Shaping a nanobody against Trichoderma SSCRP

A tyrosine stands at the end of a strand in the Trichoderma protein SSCRP, between a second tyrosine and a phenylalanine. This aromatic stretch and its neighbouring loops form the site for a 122-residue nanobody. Everything said here about structures and binding is computed, and none of it is measured.

The target sequence is: MKPLSFFTVLLAASGVNAKVTNLPKKEVKCSGVSRAFQVSDVEKAGEAAIKHKNSPIGARLYPHRYYFDRPDCPGDLWGFPLSWTIEYTGGDPGLVRGIFTFTEVGGVLEARYCGTYAHKTKPGDNNFYICT

The starting nanobody is: QVQLQESGGGLVQAGGSLRLSCAAAGRIFVSIAMGWFRQAPGKEREFVGTMGLRTGKTYYADSVKGRFIISRDNAKNTVYLQMNSLKPEDTAVYYCAAGHALSPGDEDPAYWGQGTQVTVSS

Backbone model:
Amino acid sequence: MKPLSFFTVLLAASGVNAKVTNLPKKEVKCSGVSRAFQVSDVEKAGEAAIKHKNSPIGARLYPHRYYFDRPDCPGDLWGFPLSWTIEYTGGDPGLVRGIFTFTEVGGVLEARYCGTYAHKTKPGDNNFYICT
Amino acid sequence: QVQLQESGGGLVQAGGSLRLSCAAAGRIFVSIAMGWFRQAPGKEREFVGTMGLRTGKTYYADSVKGRFIISRDNAKNTVYLQMNSLKPEDTAVYYCAAGHALSPGDEDPAYWGQGTQVTVSS
Repeated sequence: MKPLSFFTVLLAASGVNAKVTNLPKKEVKCSGVSRAFQVSDVEKAGEAAIKHKNSPIGARLYPHRYYFDRPDCPGDLWGFPLSWTIEYTGGDPGLVRGIFTFTEVGGVLEARYCGTYAHKTKPGDNNFYICT
Repeated sequence: QVQLQESGGGLVQAGGSLRLSCAAAGRIFVSIAMGWFRQAPGKEREFVGTMGLRTGKTYYADSVKGRFIISRDNAKNTVYLQMNSLKPEDTAVYYCAAGHALSPGDEDPAYWGQGTQVTVSS
């Protein structure tokens, strides 16, 4: 029996851009991270999460599932590393994850921002704290 | 802090069944996942499956899908791993884990149990 599918490819036609909704209204500050993330940094992470939804990147395979309590974001939560200036493209994911849900609208995948979380800076502590 | 304690491991013949329990104590958030990893002798620890505590949704590794079932006791902070149709290759130390991210290729879970041995004889 052949696999059901080798891949599902969401082909973005020329001129189709990834859409990220519910972006924060101000920069995002994370305890233990000295530089705030601009709204554009969050948007780029969401766009990259859409791009890699079915082709995860990095050693930890981003985006992947997260289990934060976000009743304002129904559906499964997915996390993608936040970066400054450009989006995460692989390598060290750092401490900070943007959290998104995905919805298909007219055959095109969209992301809804659902918060930002950061790892503690203590060695061996993999807990997350919400950023504000 | 969350403390996790596994129980229910033991020796079982191939084709048999075993049910593991993981009791969670301490400050437990309903927005956390609980799940299971295992480590066979000489191998790296591998993901077995998870359950999100708020939604009850489960995910399983392909190697156990259809044979292992994660469930929970609504009245207790306890999750279970029902292991059916056991094979010798299921022999391992089984660890309960908890955290906000418990999927393949993820970062290490925030909390781990002590482990319980499962041995499947042929």

Both chains are numbered sequentially, without an antibody scheme. Mutations always belong to the nanobody, and each trial builds on the working design, the best found so far.

The first trial combines G to D at position 52 in CDR2 with D to E at position 108 and Y to E at position 111 in CDR3. G52 grazes target Y67, D108 makes a backbone hydrogen bond with target N126, and Y111 hydrogen-bonds to target N127. The variant is predicted to be much the weaker binder. It has no reliable pose, so the three mutations cannot be judged separately.

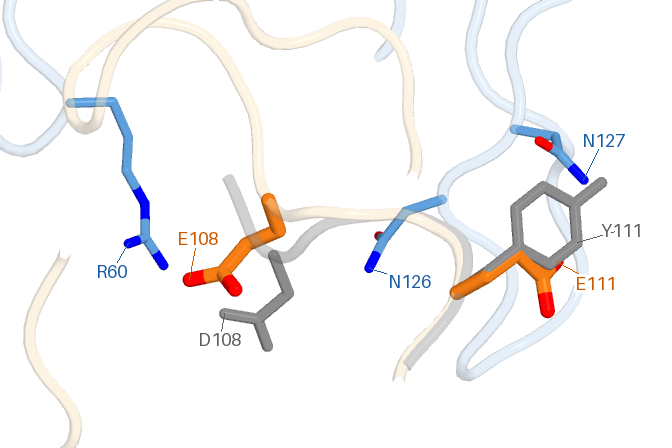
Glutamates at 108 and 111 near target R60, N126 and N127, laid onto the earlier pose, with old side chains gray, new ones orange and target residues blue. In every panel, a dashed line is a polar contact in that particular model; the description keeps to bonds found in a majority of the models.

G to S at position 105 alters a CDR3 residue that brushes target A59, R60 and L61. The binder with serine underperforms the working design in the prediction. Its placement is uncertain, and the contacts offer no explanation.

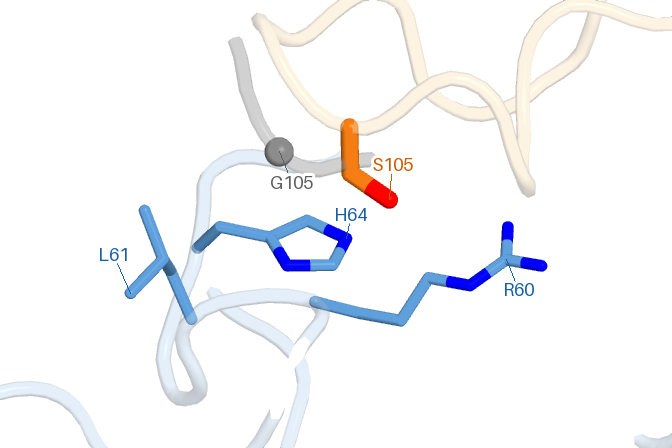
G to S at position 105, with target R60, L61 and H64.

D to T at position 108 revisits the backbone hydrogen bond with target N126. The computed consequence for complex formation is a loss. No dependable pose emerges, but since threonine keeps the backbone, the aspartate side chain probably matters.

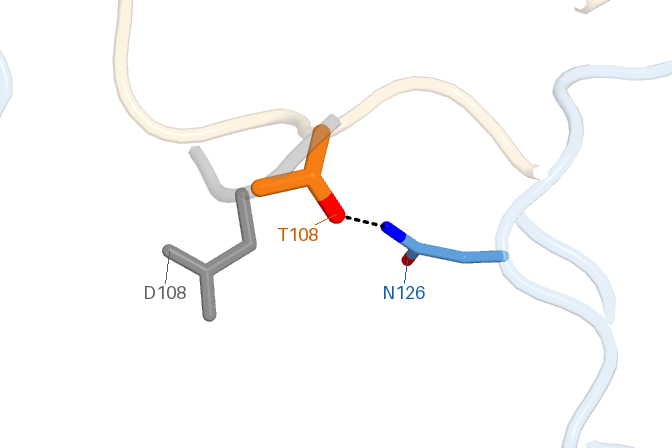
D to T at position 108, with target N126.

A to F at position 33 in CDR1 accompanies H to Y at position 100 and P to I at position 104 in CDR3. A33 rests on target Y67, H100 pairs backbones with Y67 and lies against target F68 and F128, and P104 skims target L61. This variant is modelled as the weaker binder. Added bulk may crowd the interface, though no trustworthy pose shows it.

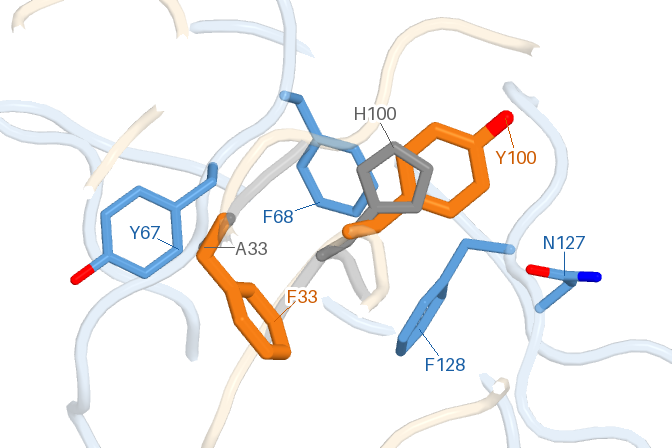
F33 and Y100 laid onto the earlier pose, with target Y67, F68, N127 and F128.

Next come G to L at position 52, T to S at position 55 and P to D at position 104. G52 and P104 hardly reach target Y67 and L61, respectively, and T55 in CDR2 has no steady partner. This binder is predicted to outbind the working design by a wide margin and replaces it. The pose shifts: L52 covers target Y67, F68 and D69, and S55 hydrogen-bonds to D69. D104 pairs backbones with target R65 and hydrogen-bonds to Y67, which also gains the nanobody's F47, T50 and Y59 as neighbours, while S31 and A33 in CDR1 lose their contacts. Unlike proline, aspartate has a backbone NH to donate, which may help, but credit belongs to the set.

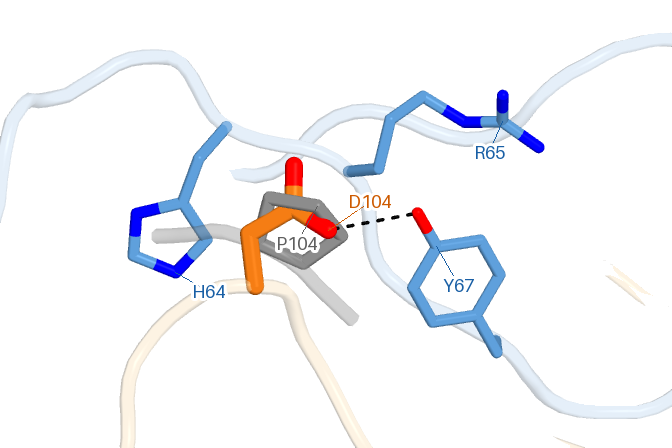
P to D at position 104, with the old binder laid onto the new pose beside target H64, R65 and Y67.

L to F at position 52 is paired with G to L at position 99 in CDR3. L52 lies on target Y67, F68 and D69, and G99 just reaches target N127. The predicted effect on binding is a large loss. The pose becomes unreliable, and either enlargement could be responsible.

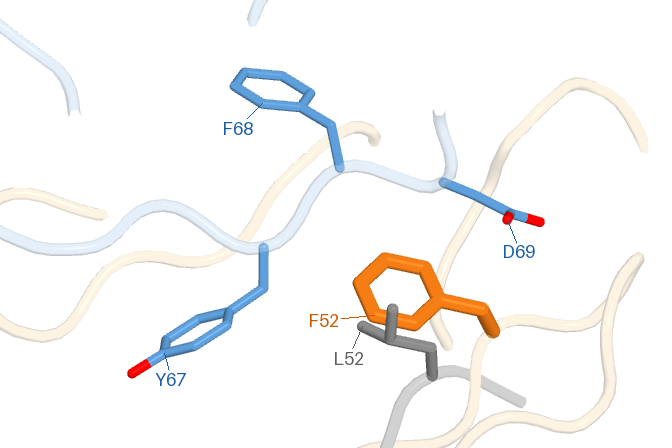
L to F at position 52, with target Y67, F68 and D69.

H to R at position 100 changes a residue that now makes a backbone hydrogen bond with target N127 and leans on target F128. The variant is predicted to be the stronger binder and is carried forward. Arginine keeps both contacts and adds packing against N127, suggesting that a long, flexible side chain follows this loop more closely.

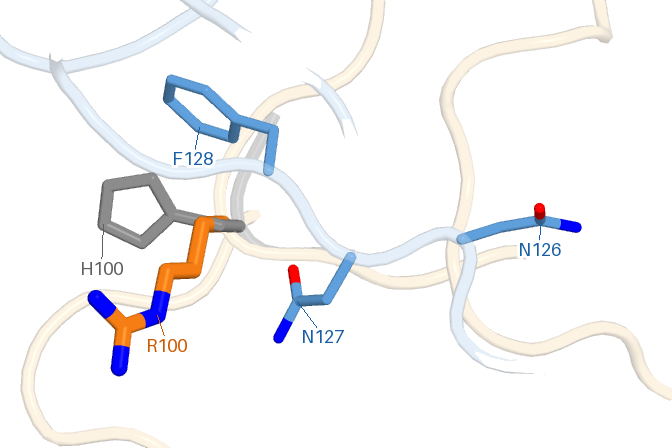
H to R at position 100, with target N126, N127 and F128.

G to S at position 105 returns, with the glycine now grazing target H64. The binder with serine is expected to outbind the working design and is kept. S105 only brushes target R60 and H64, so contacts explain little, but it may restrain the loop. The same mutation hurt before the pose shifted, so its value evidently depends on context.

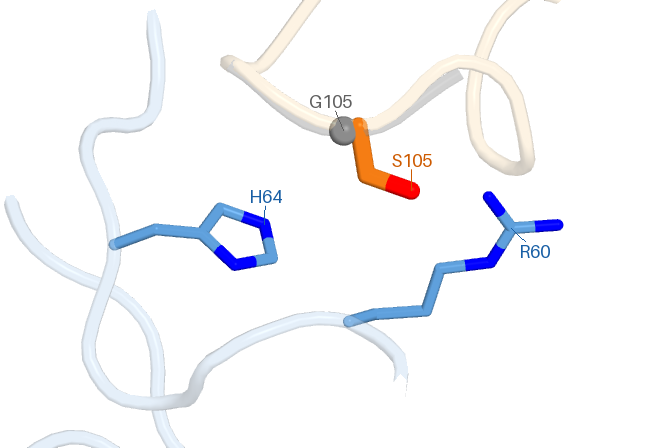
G to S at position 105, with target R60 and H64.

A to V at position 101 joins P to A at position 109, both in CDR3. A101 sits against target F68 and F128, and P109 scarcely meets target N126. The computed result is a gain, and both mutations are retained. V101 also reaches target Y66, A109 makes a backbone hydrogen bond with N126, and Y111 picks up one with target N127. Better filling among the aromatic rings and a freed backbone NH could each contribute.

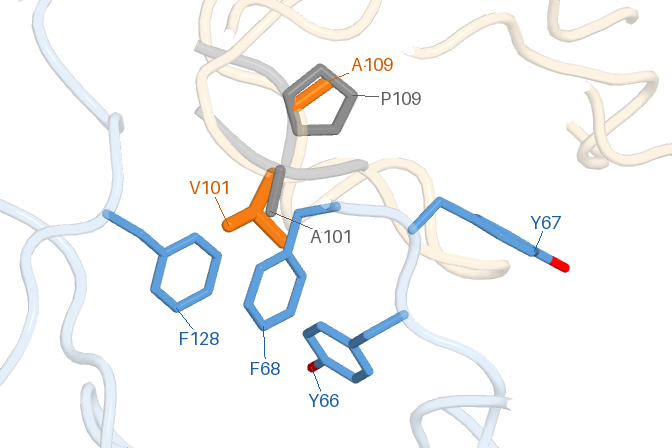
V101 and A109 replacing alanine and proline, with target Y66, Y67, F68 and F128.

L to G at position 52 comes with L to Y at position 102 in CDR3. L52 covers target Y67, F68 and D69, while L102 pairs backbones with Y67. The variant is predicted to bind far more weakly. Y102 keeps the pairing and packs against Y67, but G52 holds no steady contact, so lost hydrophobic cover is a plausible cause.

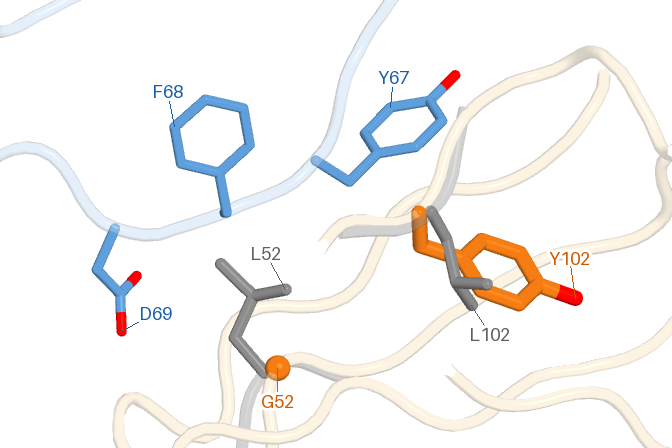
G52 and Y102 replacing leucines, with target Y67, F68 and D69.

S to R at position 105 replaces a serine that by now hydrogen-bonds to target R60. The binder with arginine roughly matches the working design in the prediction, and serine stays. R105 bonds to the backbone of R60 and lies along target L61 and H64, but the nanobody's D106 loses its salt bridge with R60, perhaps cancelling any benefit.

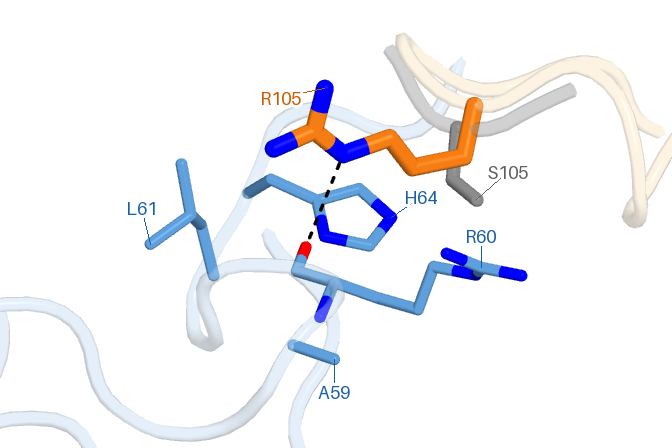
S to R at position 105, with target A59, R60, L61 and H64.

Another trial groups R to K at position 54, Y to F at position 59 and D to S at position 106. In CDR2, R54 grazes target D69 and Y59 rests on target Y67, while D106 forms its salt bridge with target R60. The predicted difference is negligible, and the mutations are dropped. K54 and F59 behave like their predecessors. S106 lets go, but the nanobody's E44 pairs with R60 and may compensate.

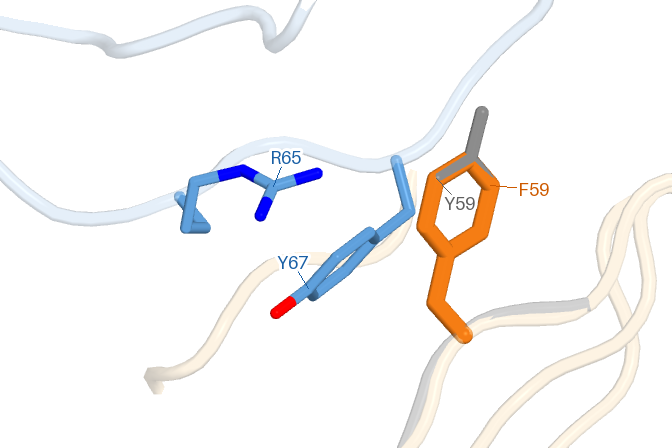
Y to F at position 59, with target R65 and Y67.

S to K at position 55 and Y to F at position 111 alter residues that hydrogen-bond to target D69 and N127, respectively. The variant is modelled as neither stronger nor weaker and is set aside. Both bonds disappear, while R100 gains one to the backbone of target F128. The two lost bonds appear dispensable or replaceable.

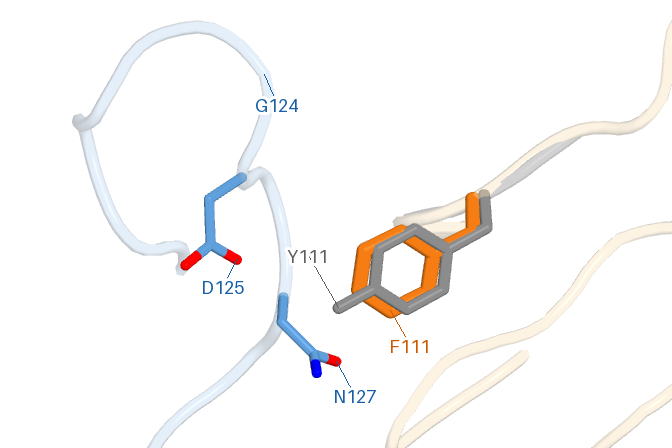
Y to F at position 111, with target G124, D125 and N127.

Y to S at position 59, G to L at position 99 and D to T at position 104 follow. Y59 contacts target Y67, G99 brushes target N127, and D104 hydrogen-bonds to target R65 and Y67 while packing against H64. This binder is predicted to underperform the working design badly, and it has no reliable pose. Losing the aspartate's network could explain this, but so could leucine at 99, present in an earlier large loss.

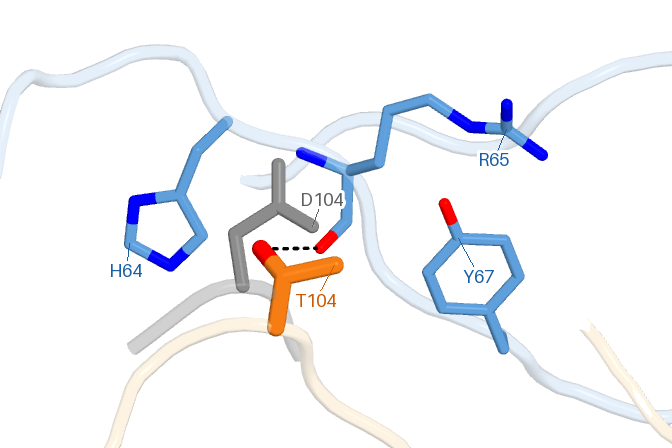
D to T at position 104, with target H64, R65 and Y67.

T to S at position 50 in CDR2 is combined with Y to N at position 59 and A to V at position 109. T50 and Y59 flank target Y67, and A109 makes its backbone bond with target N126. The computed effect is about nil, so the working design stands. S50 loosens its contact, N59 still meets Y67 and hydrogen-bonds to target R65, and V109 keeps the backbone bond. Position 59 apparently need not be aromatic.

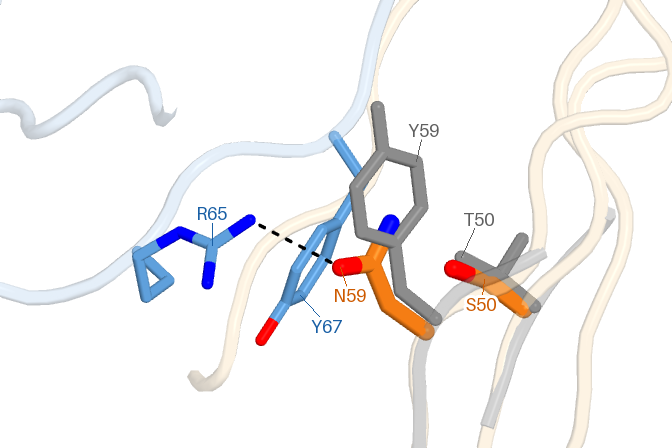
S50 and N59 replacing threonine and tyrosine, with target R65 and Y67.

S to T at position 103 modifies a CDR3 residue that hydrogen-bonds to target H64 and touches target Y66. The variant is predicted to bind about equally well and is not adopted. Threonine preserves the hydroxyl and both contacts, which probably explains the tolerance, although D108 loses its hold on Y66 and R100 reaches target Y129.

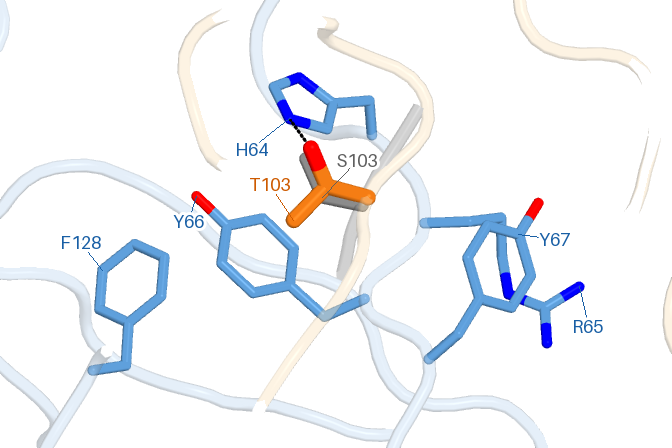
S to T at position 103, with target H64, R65, Y66, Y67 and F128.

L to Y at position 102 is tried alone, at the backbone pairing with target Y67. The binder with tyrosine underperforms the working design in the model. It keeps the pairing and adds packing on Y67, but D108 no longer rests on target H119, hinting that the ring disturbs CDR3. The loss was larger with glycine at 52, which suggests that L52 contributes in its own right.

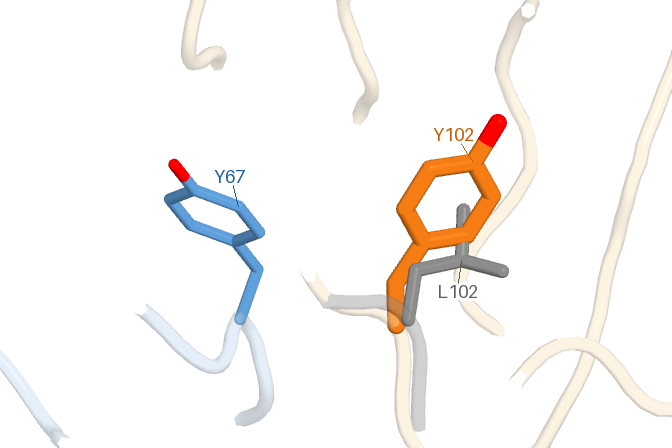
L to Y at position 102, with target Y67.

S to A at position 105 removes the hydroxyl bonded to target R60. The predicted consequence is no real difference, and serine remains. A105 simply rests against R60. Since alanine and arginine both match serine, the advantage over glycine in this pose more likely reflects loop restraint than a particular bond.

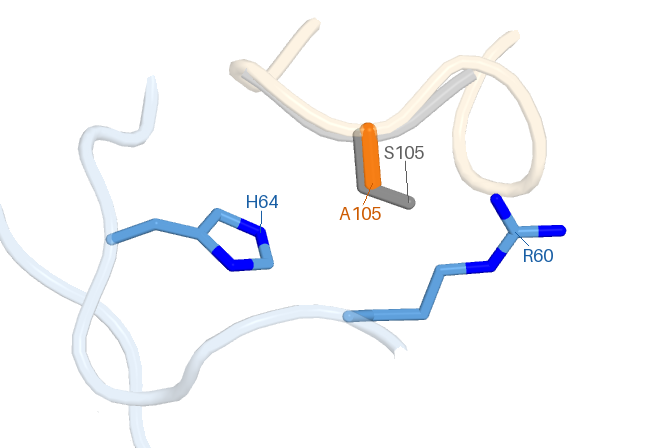
S to A at position 105, with target R60 and H64.

The best design carries L52, S55, R100, V101, D104, S105 and A109. It has a confidently modelled interface and is predicted to bind far better than the starting nanobody.

Its sequence is: QVQLQESGGGLVQAGGSLRLSCAAAGRIFVSIAMGWFRQAPGKEREFVGTMLLRSGKTYYADSVKGRFIISRDNAKNTVYLQMNSLKPEDTAVYYCAAGRVLSDSDEDAAYWGQGTQVTVSS

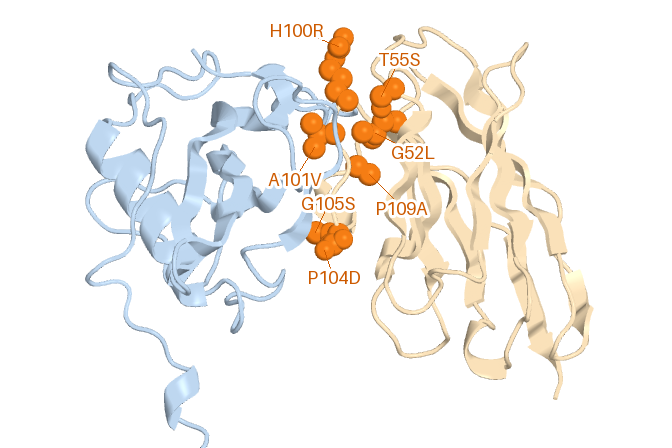
The final complex, with the target pale blue, the nanobody pale orange and side chains that differ from the start as orange spheres.

The predictions favor a binder that surrounds target Y67 with residues 47, 50, 52 and 59, with leucine at 52, and pairs the backbones of L102 and D104 with target Y67 and R65. The favored CDR3 has arginine at 100 along target N127, valine at 101 among target Y66, F68 and F128, a small hydroxyl at 103 for target H64, and a free backbone NH at 109 for target N126. Its acids suit the site's basic and polar groups, with E107 meeting target R60 and R97, and D108 meeting target Y66 and H119.

Positions 55, 59, 106 and 111 appear to allow some latitude, as does 105 if glycine is avoided in this pose. The predictions disfavor tyrosine at 102 and, at least in the starting pose, threonine at 108. Leucine at 99, glycine, aspartate or phenylalanine at 52, and threonine at 104 also warrant caution, although each was tested only alongside other mutations.